User: What is the target, and where does the antibody sit on it?

Reply: It is a plasmid stabilization protein from Flavobacteriales. The site is a helical stretch and the loop just after it.

User: Here are the sequences, numbered sequentially along each chain.

Target: MGYKLQISEAADSDITHAIAYYEHIRKGLSIDFELCLEEGYADILRTPLGYQYRYEEVRVKFIRRFPFGIHYLVEGTDIYVLSVFHTSQNPKKWTNRLSSE

Starting antibody Fv: VH: DVQLQESGPGLVKPSQSLSLTCTVTGYSITSGHYWNWIRQFPGNELEWMGYIHSDGDTNYNPSLKSRISITRDTSKNQFFLQLNPVTTEDTATYYCARLNIDTGAFDYWGQGTLVTVSA VL: DIKMTQSPSLMSASPGEKVTMTCSASSSVRLLYWYQQKPRSSPKPWIYLASNLMSGVPARFSGSGSGTSYSLTISSMEAEDAATYYCQQKSGGLSTFGAGTKLEIK

Computed backbone of the complex, before any changes:
């Protein structure tokens, strides 16, 4: 399994905003979020096709402890992270990003 | 129209305590955000010293941790810096500043007060 | 403890020139801010979260970068842009400033 995971600029921006939010809630909480996010990436790399479709071939891995999902596509051995959204966010944001990629 | 203004003695002797007051108008220091002390040395370098959060929690620069205390008086809408003991290396312009939790930026600063530590 | 290094410490530019200054971190940071300070004035927030302009900041300013390397760019220098620019990071409840880049008009 020689998968490569890449994070889109839009997903990187999602992550930065989440980290800023948790940094300003409580010291140390943003670091915990990053660790859980990295664990989510590792889980995706181990079983890229094992997580459920949500829409239009996009799969979602929900991370531990925090109410966020990693939304990604798999093309061959490439994994593209499209977004890192709070679980209550509207799926239309994801669809718009698909059209711009 | 949030305003912050520093006040306190401009001259302090070495080994004594530095005490400064930040008076805040236009926003309650218990309603949100982080209330900070930042100093600027004669060479223009900035150093974040610490904060008191709107909930009363404090955090300090580790380089100052044994010498610094930040407290508040919520009835006067003021927060305070104490630095003890001081040396001539503590000579600086002292600012109070608000960190806005929505942007993470220091969005309002006082005009600054020069404190000289000299025998 | 994260050290922020700004380069250059001093630079000059003529009106209309493109200006770029850099901010490097000793380890990876994500929450990066820029401040503008003019003589006898407090610093003003300028760019937040690396690339977002504060309200009222002219569109000729931009910020970019990630990880350990960030930059502030002025697409066309104007006289009022002469100031000192500081980068600042926040991590684990701690804030650290760079030493500043002083930008002068030629």
């Amino acid at each position: 399994m020689g998968y490569k995971l890449q994070i889109s600029e839009a997903a990187d921006s999602d992550i930065t905003h989440a980290i800023a939010y948790y940094e300003h809630i409580r010291k140390g909480l943003s670091i915990d979020f990053e660790l859980c996010l990295e664990e989510g990436y590792a889980d995706i790399l181990r079983t890229p096709l094992g997580y459920q479709y949500r829409y239009e071939e996009v799969r979602v891995k929900f991370i531990r402890r925090f109410p966020f999902g990693i939304h990604y596509l798999v093309e061959g051995t490439d994994i593209y992270v499209l977004s890192v959204f709070h679980t209550s966010q509207n799926p239309k944001k994801w669809t718009n990003r698909l059209s711009s990629e | 129209d949030v305003q912050l203004q520093e006040s306190g003695p401009g001259l302090v002797k070495p080994s004594q305590s530095l005490s400064l007051t930040c008076t805040v108008t236009g926003y309650s220091i218990t309603s949100g955000h982080y209330w900070n002390w930042i100093r600027q040395f004669p060479g223009n370098e900035l150093e974040w010293m610490g904060y008191i959060h709107s909930d009363g929690d404090t955090n300090y620069n580790p380089s100052l941790k044994s010498r610094i205390s930040i407290t508040r008086d919520t009835s006067k809408n003021q927060f305070f810096l104490q630095l003890n003991p001081v040396t001539t290396e503590d000579t600086a312009t002292y600012y109070c500043a608000r960190l806005n939790i929505d942007t993470g930026a220091f969005d309002y600063w006082g005009q600054g007060t020069l404190v000289t530590v000299s025998a | 403890d994260i050290k922020m290094t700004q380069s250059p410490s001093l630079m000059s530019a003529s009106p209309g020139e493109k200006v770029t200054m850099t901010c490097s971190a000793s380890s990876s940071v994500r929450l990066l801010y820029w401040y503008q300070q003019k003589p006898r004035s407090s610093p003003k927030p300028w760019i937040y979260l690396a690339s977002n302009l504060m309200s009222g900041v002219p569109a000729r300013f931009s910020g970019s970068g990630s990880g350990t390397s960030y930059s502030l760019t002025i697409s066309s220098m104007e006289a009022e842009d002469a100031a000192t620019y500081y980068c600042q990071q926040k991590s684990g409840g701690l804030s650290t400033f760079g030493a500043g880049t002083k930008l002068e008009i030629k």

What holds them together?

Reply: All structures and outcomes here are computed, not measured. Light-chain Arg30 forms a salt bridge with target Asp12, while light-chain Leu31 and Leu49 lie against the helix around target Ala20. Both chains meet target His24.

User: Heavy-chain Asn59 grazes target Lys27, and light-chain Lys90 rests against target Glu23 and His24. Is heavy-chain N59S with light-chain K90L expected to enhance or reduce affinity?

Reply: It is expected to reduce it sharply. No reliable pose emerges, and neither mutation can be blamed separately.

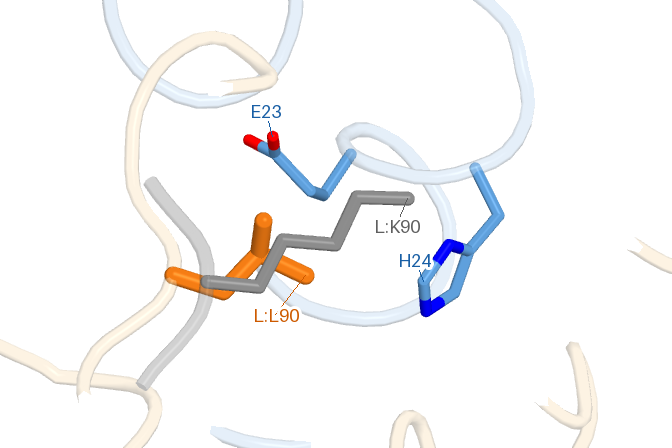
Light-chain K90L near target Glu23 and His24, with the old side chain gray, the new one orange and target residues blue. Each close-up shows one of several predicted models, with close polar atoms joined by dashes; the text follows the consensus of the predictions, so the two can differ.

User: Heavy-chain Ile101 packs against target His24, which light-chain Tyr33 only brushes. What does heavy-chain I101L with light-chain Y33R do to affinity?

Reply: It greatly reduces predicted affinity and leaves the pose uncertain. Reshaping one side chain or adding charge at the other might disturb the fit around the histidine.

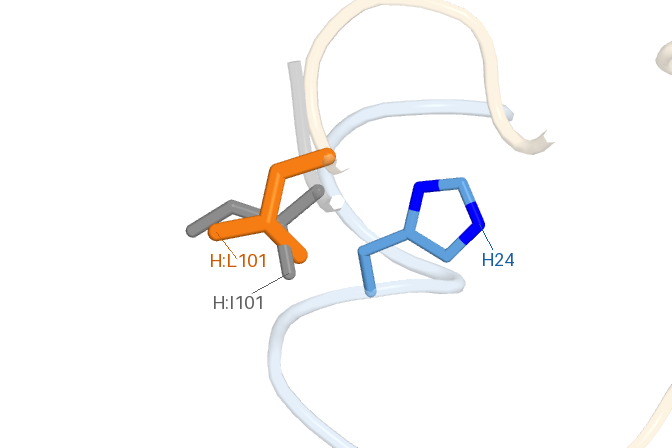
Heavy-chain I101L near target His24, with the variant laid onto the earlier design's pose.

User: Heavy-chain His53 has no steady target contact. How does H53Y alter recognition?

Reply: Predicted recognition becomes much worse, with no dependable pose. The contacts do not explain why tyrosine suits this parent sequence so poorly.

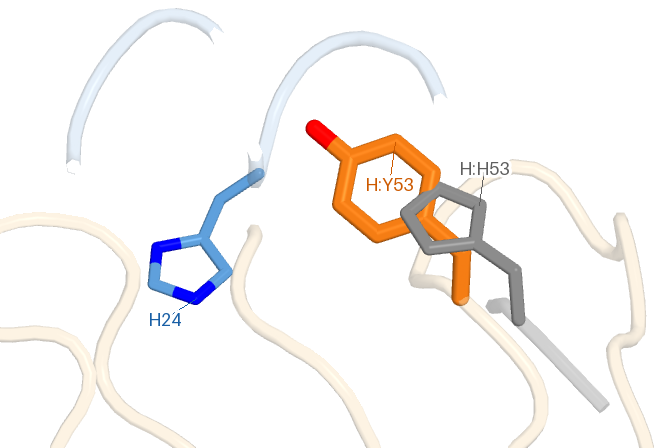
Heavy-chain H53Y near target His24.

User: Heavy-chain Tyr34 packs on target His24 and hydrogen-bonds to its backbone. The backbone of light-chain Gly93 bonds to target Glu23. Does heavy-chain Y34F with light-chain G93E make the association less stable?

Reply: Yes, it is predicted to be far less stable, with no convincing pose. Phenylalanine lacks the hydroxyl, and the new glutamate might repel target Glu23, but these effects are not separated.

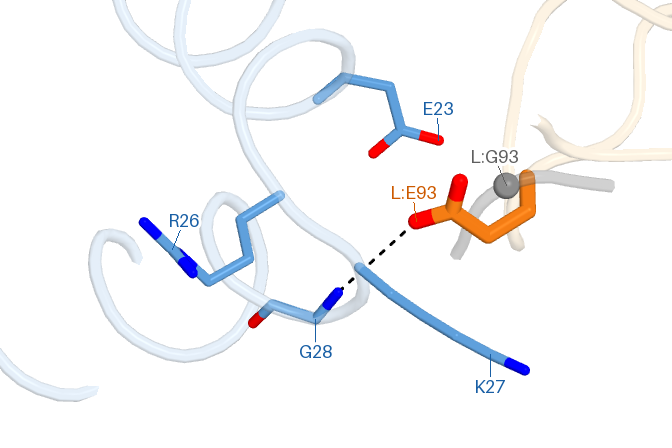
Light-chain G93E near target Glu23, Arg26, Lys27 and Gly28.

User: Heavy-chain Asn59 and Gly104 lightly touch target Lys27 and His24, respectively. Does the N59E/G104S variant lose affinity?

Reply: Yes, predicted affinity falls, and the pose is unresolved. Placing an acid near the target lysine is apparently not enough to make this pair useful.

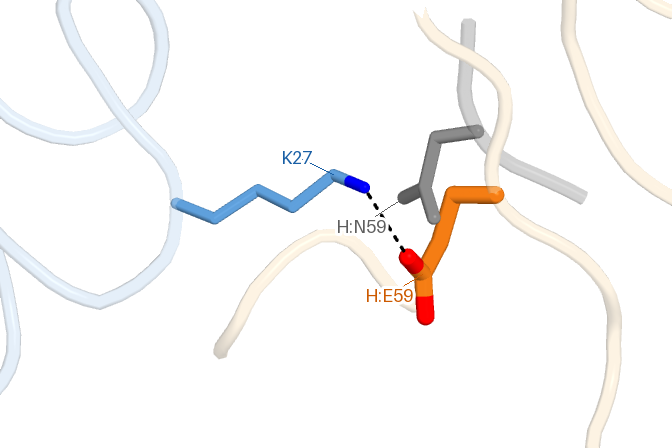
Heavy-chain N59E near target Lys27.

User: Light-chain Ser91 skims target Glu23, as heavy-chain Asn59 does target Lys27. Is heavy-chain N59I with light-chain S91G expected to enhance or reduce affinity?

Reply: A large reduction is expected, without a trustworthy pose. Such faint original contacts offer little explanation.

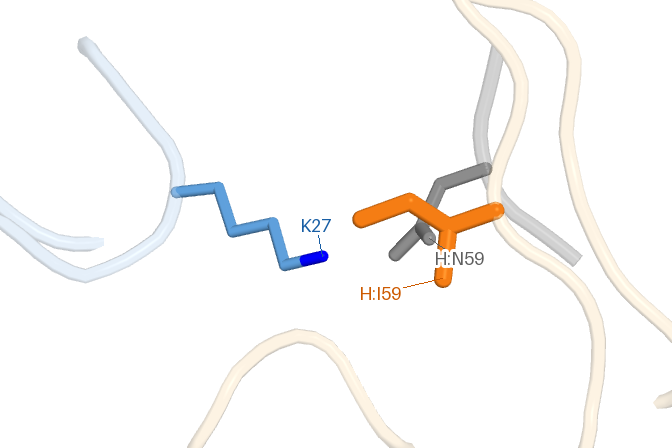
Heavy-chain N59I near target Lys27.

User: Heavy-chain Tyr34 bonds to and packs against target His24, while heavy-chain Leu99 hardly reaches it. What does Y34T/L99V do to affinity?

Reply: It raises predicted affinity, and this variant becomes the parent sequence. Thr34 only grazes the histidine, but Val99 packs against it, and heavy-chain His53 gains a hydrogen bond to its backbone. Light-chain Lys90 and Gly92 lose their contacts with target Glu23. The two smaller side chains may together let the histidine settle in better.

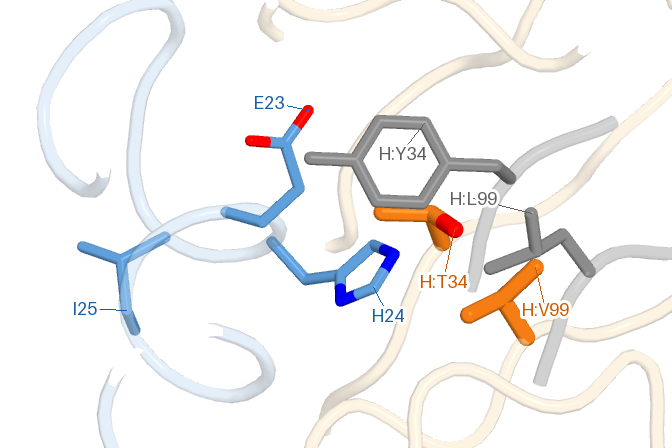
Heavy-chain Y34T/L99V near target Glu23, His24 and Ile25.

User: Heavy-chain Asn59 and Gly104 still sit at the fringes of target Lys27 and His24. How does N59R/G104Q alter recognition?

Reply: Recognition worsens greatly in the prediction, and no clear pose remains. Arginine might repel the lysine, or glutamine might crowd the helix.

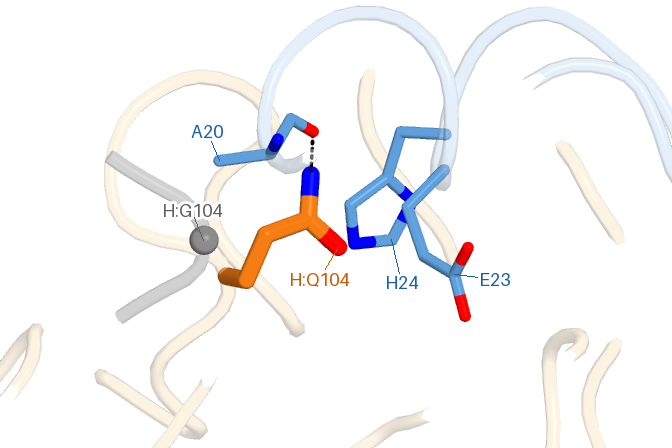
Heavy-chain G104Q near target Ala20, Glu23 and His24.

User: Heavy-chain Thr103 makes no lasting contact, and light-chain Gly93 keeps its backbone bond to target Glu23. Does heavy-chain T103F with light-chain G93Y make the association less stable?

Reply: Yes, modelled stability drops steeply, and the placement is uncertain. The light-chain loop may need glycine's small size or flexibility, though either ring could be responsible.

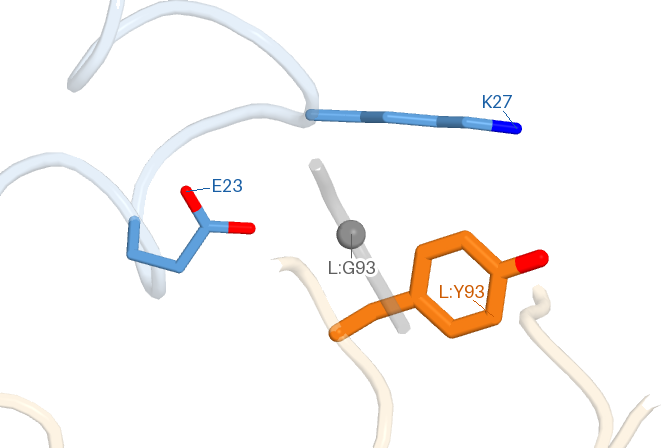
Light-chain G93Y near target Glu23 and Lys27.

User: Neither heavy-chain Asp102 nor Thr103 steadily touches the target. Does the D102F/T103F variant lose affinity?

Reply: Yes, it is predicted to lose affinity. Phe102 packs against target Tyr21, while Phe103 finds no steady partner. The added contact may not repay the cost of making this polar loop tip greasy.

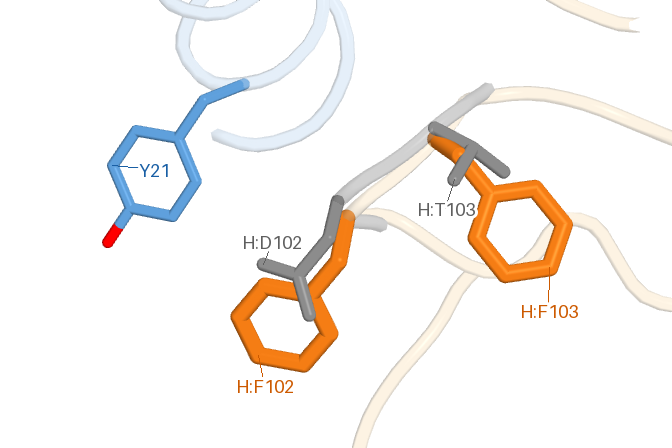
Heavy-chain D102F/T103F near target Tyr21.

User: Heavy-chain Gly104 brushes target His24, and light-chain Leu94 brushes target Glu23. Is heavy-chain G104S with light-chain L94P expected to enhance or reduce affinity?

Reply: It is expected to reduce it greatly. Ser104 hydrogen-bonds to target His24 and the backbone of target Ala20, but Pro94 has no steady contact, and light-chain Gly93 loses its bond to target Glu23. Proline may distort that loop, although the serine could also carry a cost.

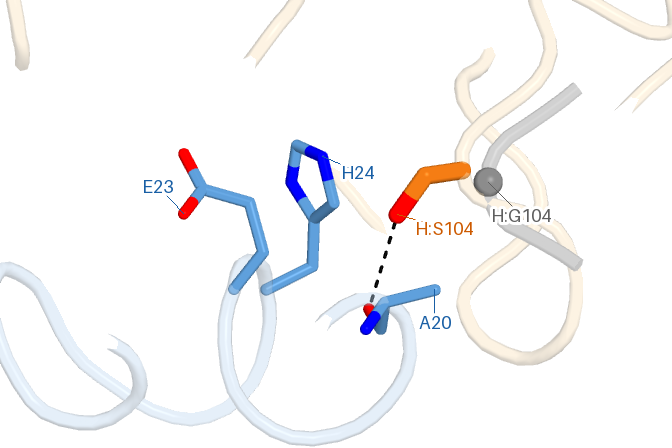
Heavy-chain G104S near target Ala20, Glu23 and His24.

User: Light-chain Leu49 now lies against target Thr16, His17 and Ala20. What does L49Q do to affinity?

Reply: It lowers computed affinity a great deal. Glutamine keeps only the Thr16 contact, which suggests that this helical patch prefers leucine's branched, nonpolar surface to a polar amide.

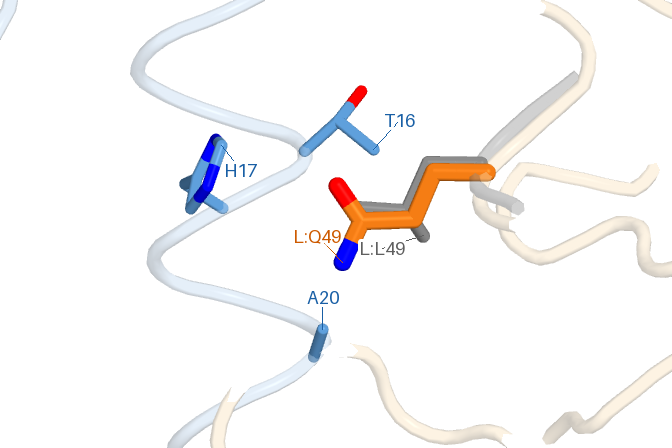
Light-chain L49Q near target Thr16, His17 and Ala20.

User: Heavy-chain His53 bonds to the backbone of target His24, and light-chain Lys90 both bonds to and packs against that histidine. How does heavy-chain H53Y with light-chain K90S alter recognition?

Reply: Predicted recognition improves, making this the parent sequence. Tyr53 hydrogen-bonds to the backbone of target Glu23 and packs along target His24, Ile25, Arg26 and Lys27, while Ser90 bonds to Glu23. Heavy-chain Thr34 now packs against His24, and the backbone of heavy-chain Thr58 bonds to Lys27.

H53Y alone fares badly in the starting sequence, so context matters. Smaller residues at heavy-chain 34 and 99 or light-chain 90 may let the larger ring fit across the helix end.

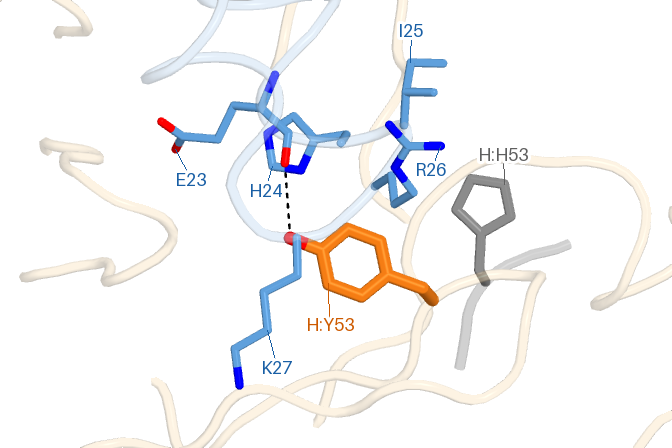
Heavy-chain H53Y near target Glu23, His24, Ile25, Arg26 and Lys27.

User: Light-chain Gly93 now only grazes target Glu23. Does G93P make the association less stable?

Reply: Yes, it is predicted to be much less stable, with no credible pose. Proline restricts the backbone and removes its amide hydrogen. Together with the glutamate and tyrosine variants, this suggests that glycine matters for loop shape even when it makes little contact.

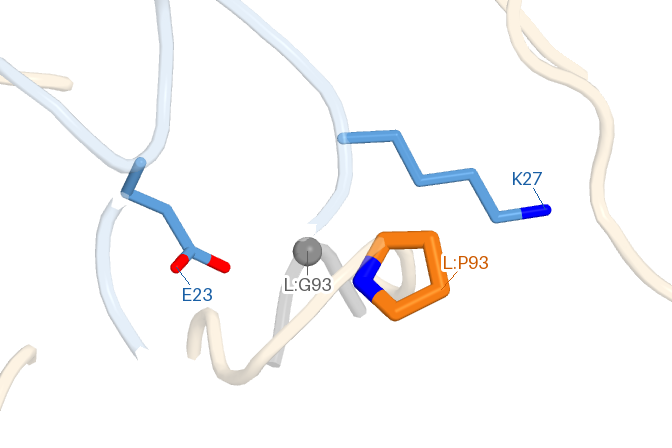
Light-chain G93P near target Glu23 and Lys27.

User: Heavy-chain Ile101 is packed against target Tyr21 and His24. Does the I101A variant lose affinity?

Reply: No, it gains predicted affinity and is carried forward. Alanine keeps the Tyr21 contact and gives up His24, while heavy-chain Asp57 gains contact with target Lys27. Less bulk may let the heavy chain seat more comfortably, consistent with the poor showing of the variant containing leucine here.

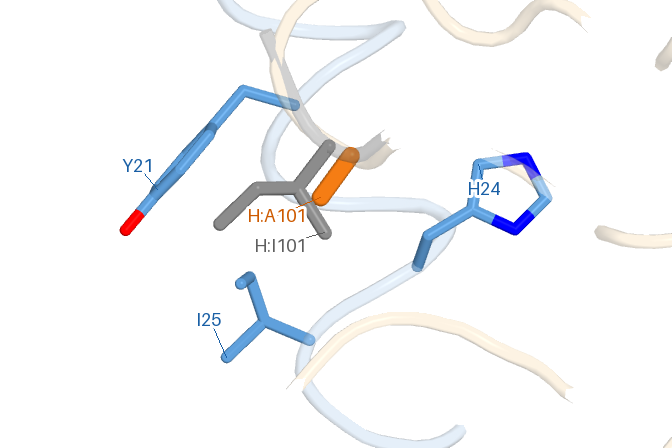
Heavy-chain I101A near target Tyr21, His24 and Ile25.

User: Which design is best overall?

Reply: The one combining heavy-chain Y34T/H53Y/L99V/I101A with light-chain K90S. It is predicted to bind far better than the start, with a confidently modelled interface.

Final sequence: VH: DVQLQESGPGLVKPSQSLSLTCTVTGYSITSGHTWNWIRQFPGNELEWMGYIYSDGDTNYNPSLKSRISITRDTSKNQFFLQLNPVTTEDTATYYCARVNADTGAFDYWGQGTLVTVSA VL: DIKMTQSPSLMSASPGEKVTMTCSASSSVRLLYWYQQKPRSSPKPWIYLASNLMSGVPARFSGSGSGTSYSLTISSMEAEDAATYYCQQSSGGLSTFGAGTKLEIK

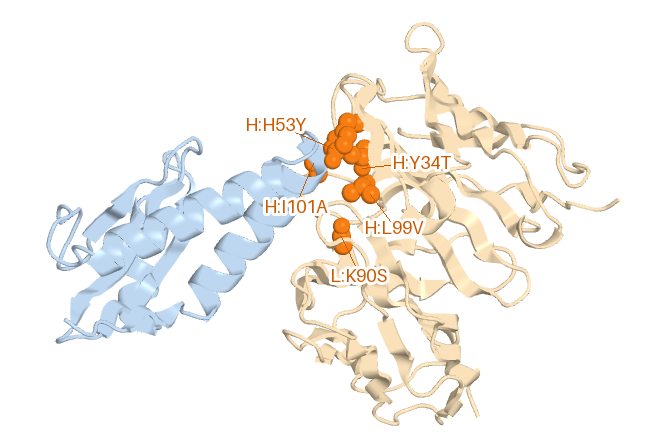
The whole final complex, with the target pale blue, the binder pale orange and side chains that differ from the start as orange spheres.

User: What does this target want from a binder?

Reply: Along the helix, the predictions favor nonpolar packing from light-chain Leu49 on target Thr16, His17 and Ala20. Light-chain Leu31 covers target Ile19 and Ala20, and light-chain Arg30 pairs with target Asp12, though neither is varied here.

Around target His24, they favor compact side chains: heavy-chain Thr34 and Val99 against it, heavy-chain Ala101 by target Tyr21, and light-chain Ser90 bonding to target Glu23. In that setting, heavy-chain Tyr53 spans the helix end and loop, where heavy-chain Asp55 pairs with target Arg26 and heavy-chain Asp57 and Thr58 meet target Lys27.

They argue against glutamine at light-chain 49, replacing light-chain Gly93, and paired phenylalanines at heavy-chain 102 and 103. Variants changing heavy-chain Asn59 or Gly104 also fare worse, but always carry a second mutation. Overall, the predictions favor a close fit around the helix end over simply adding contacts.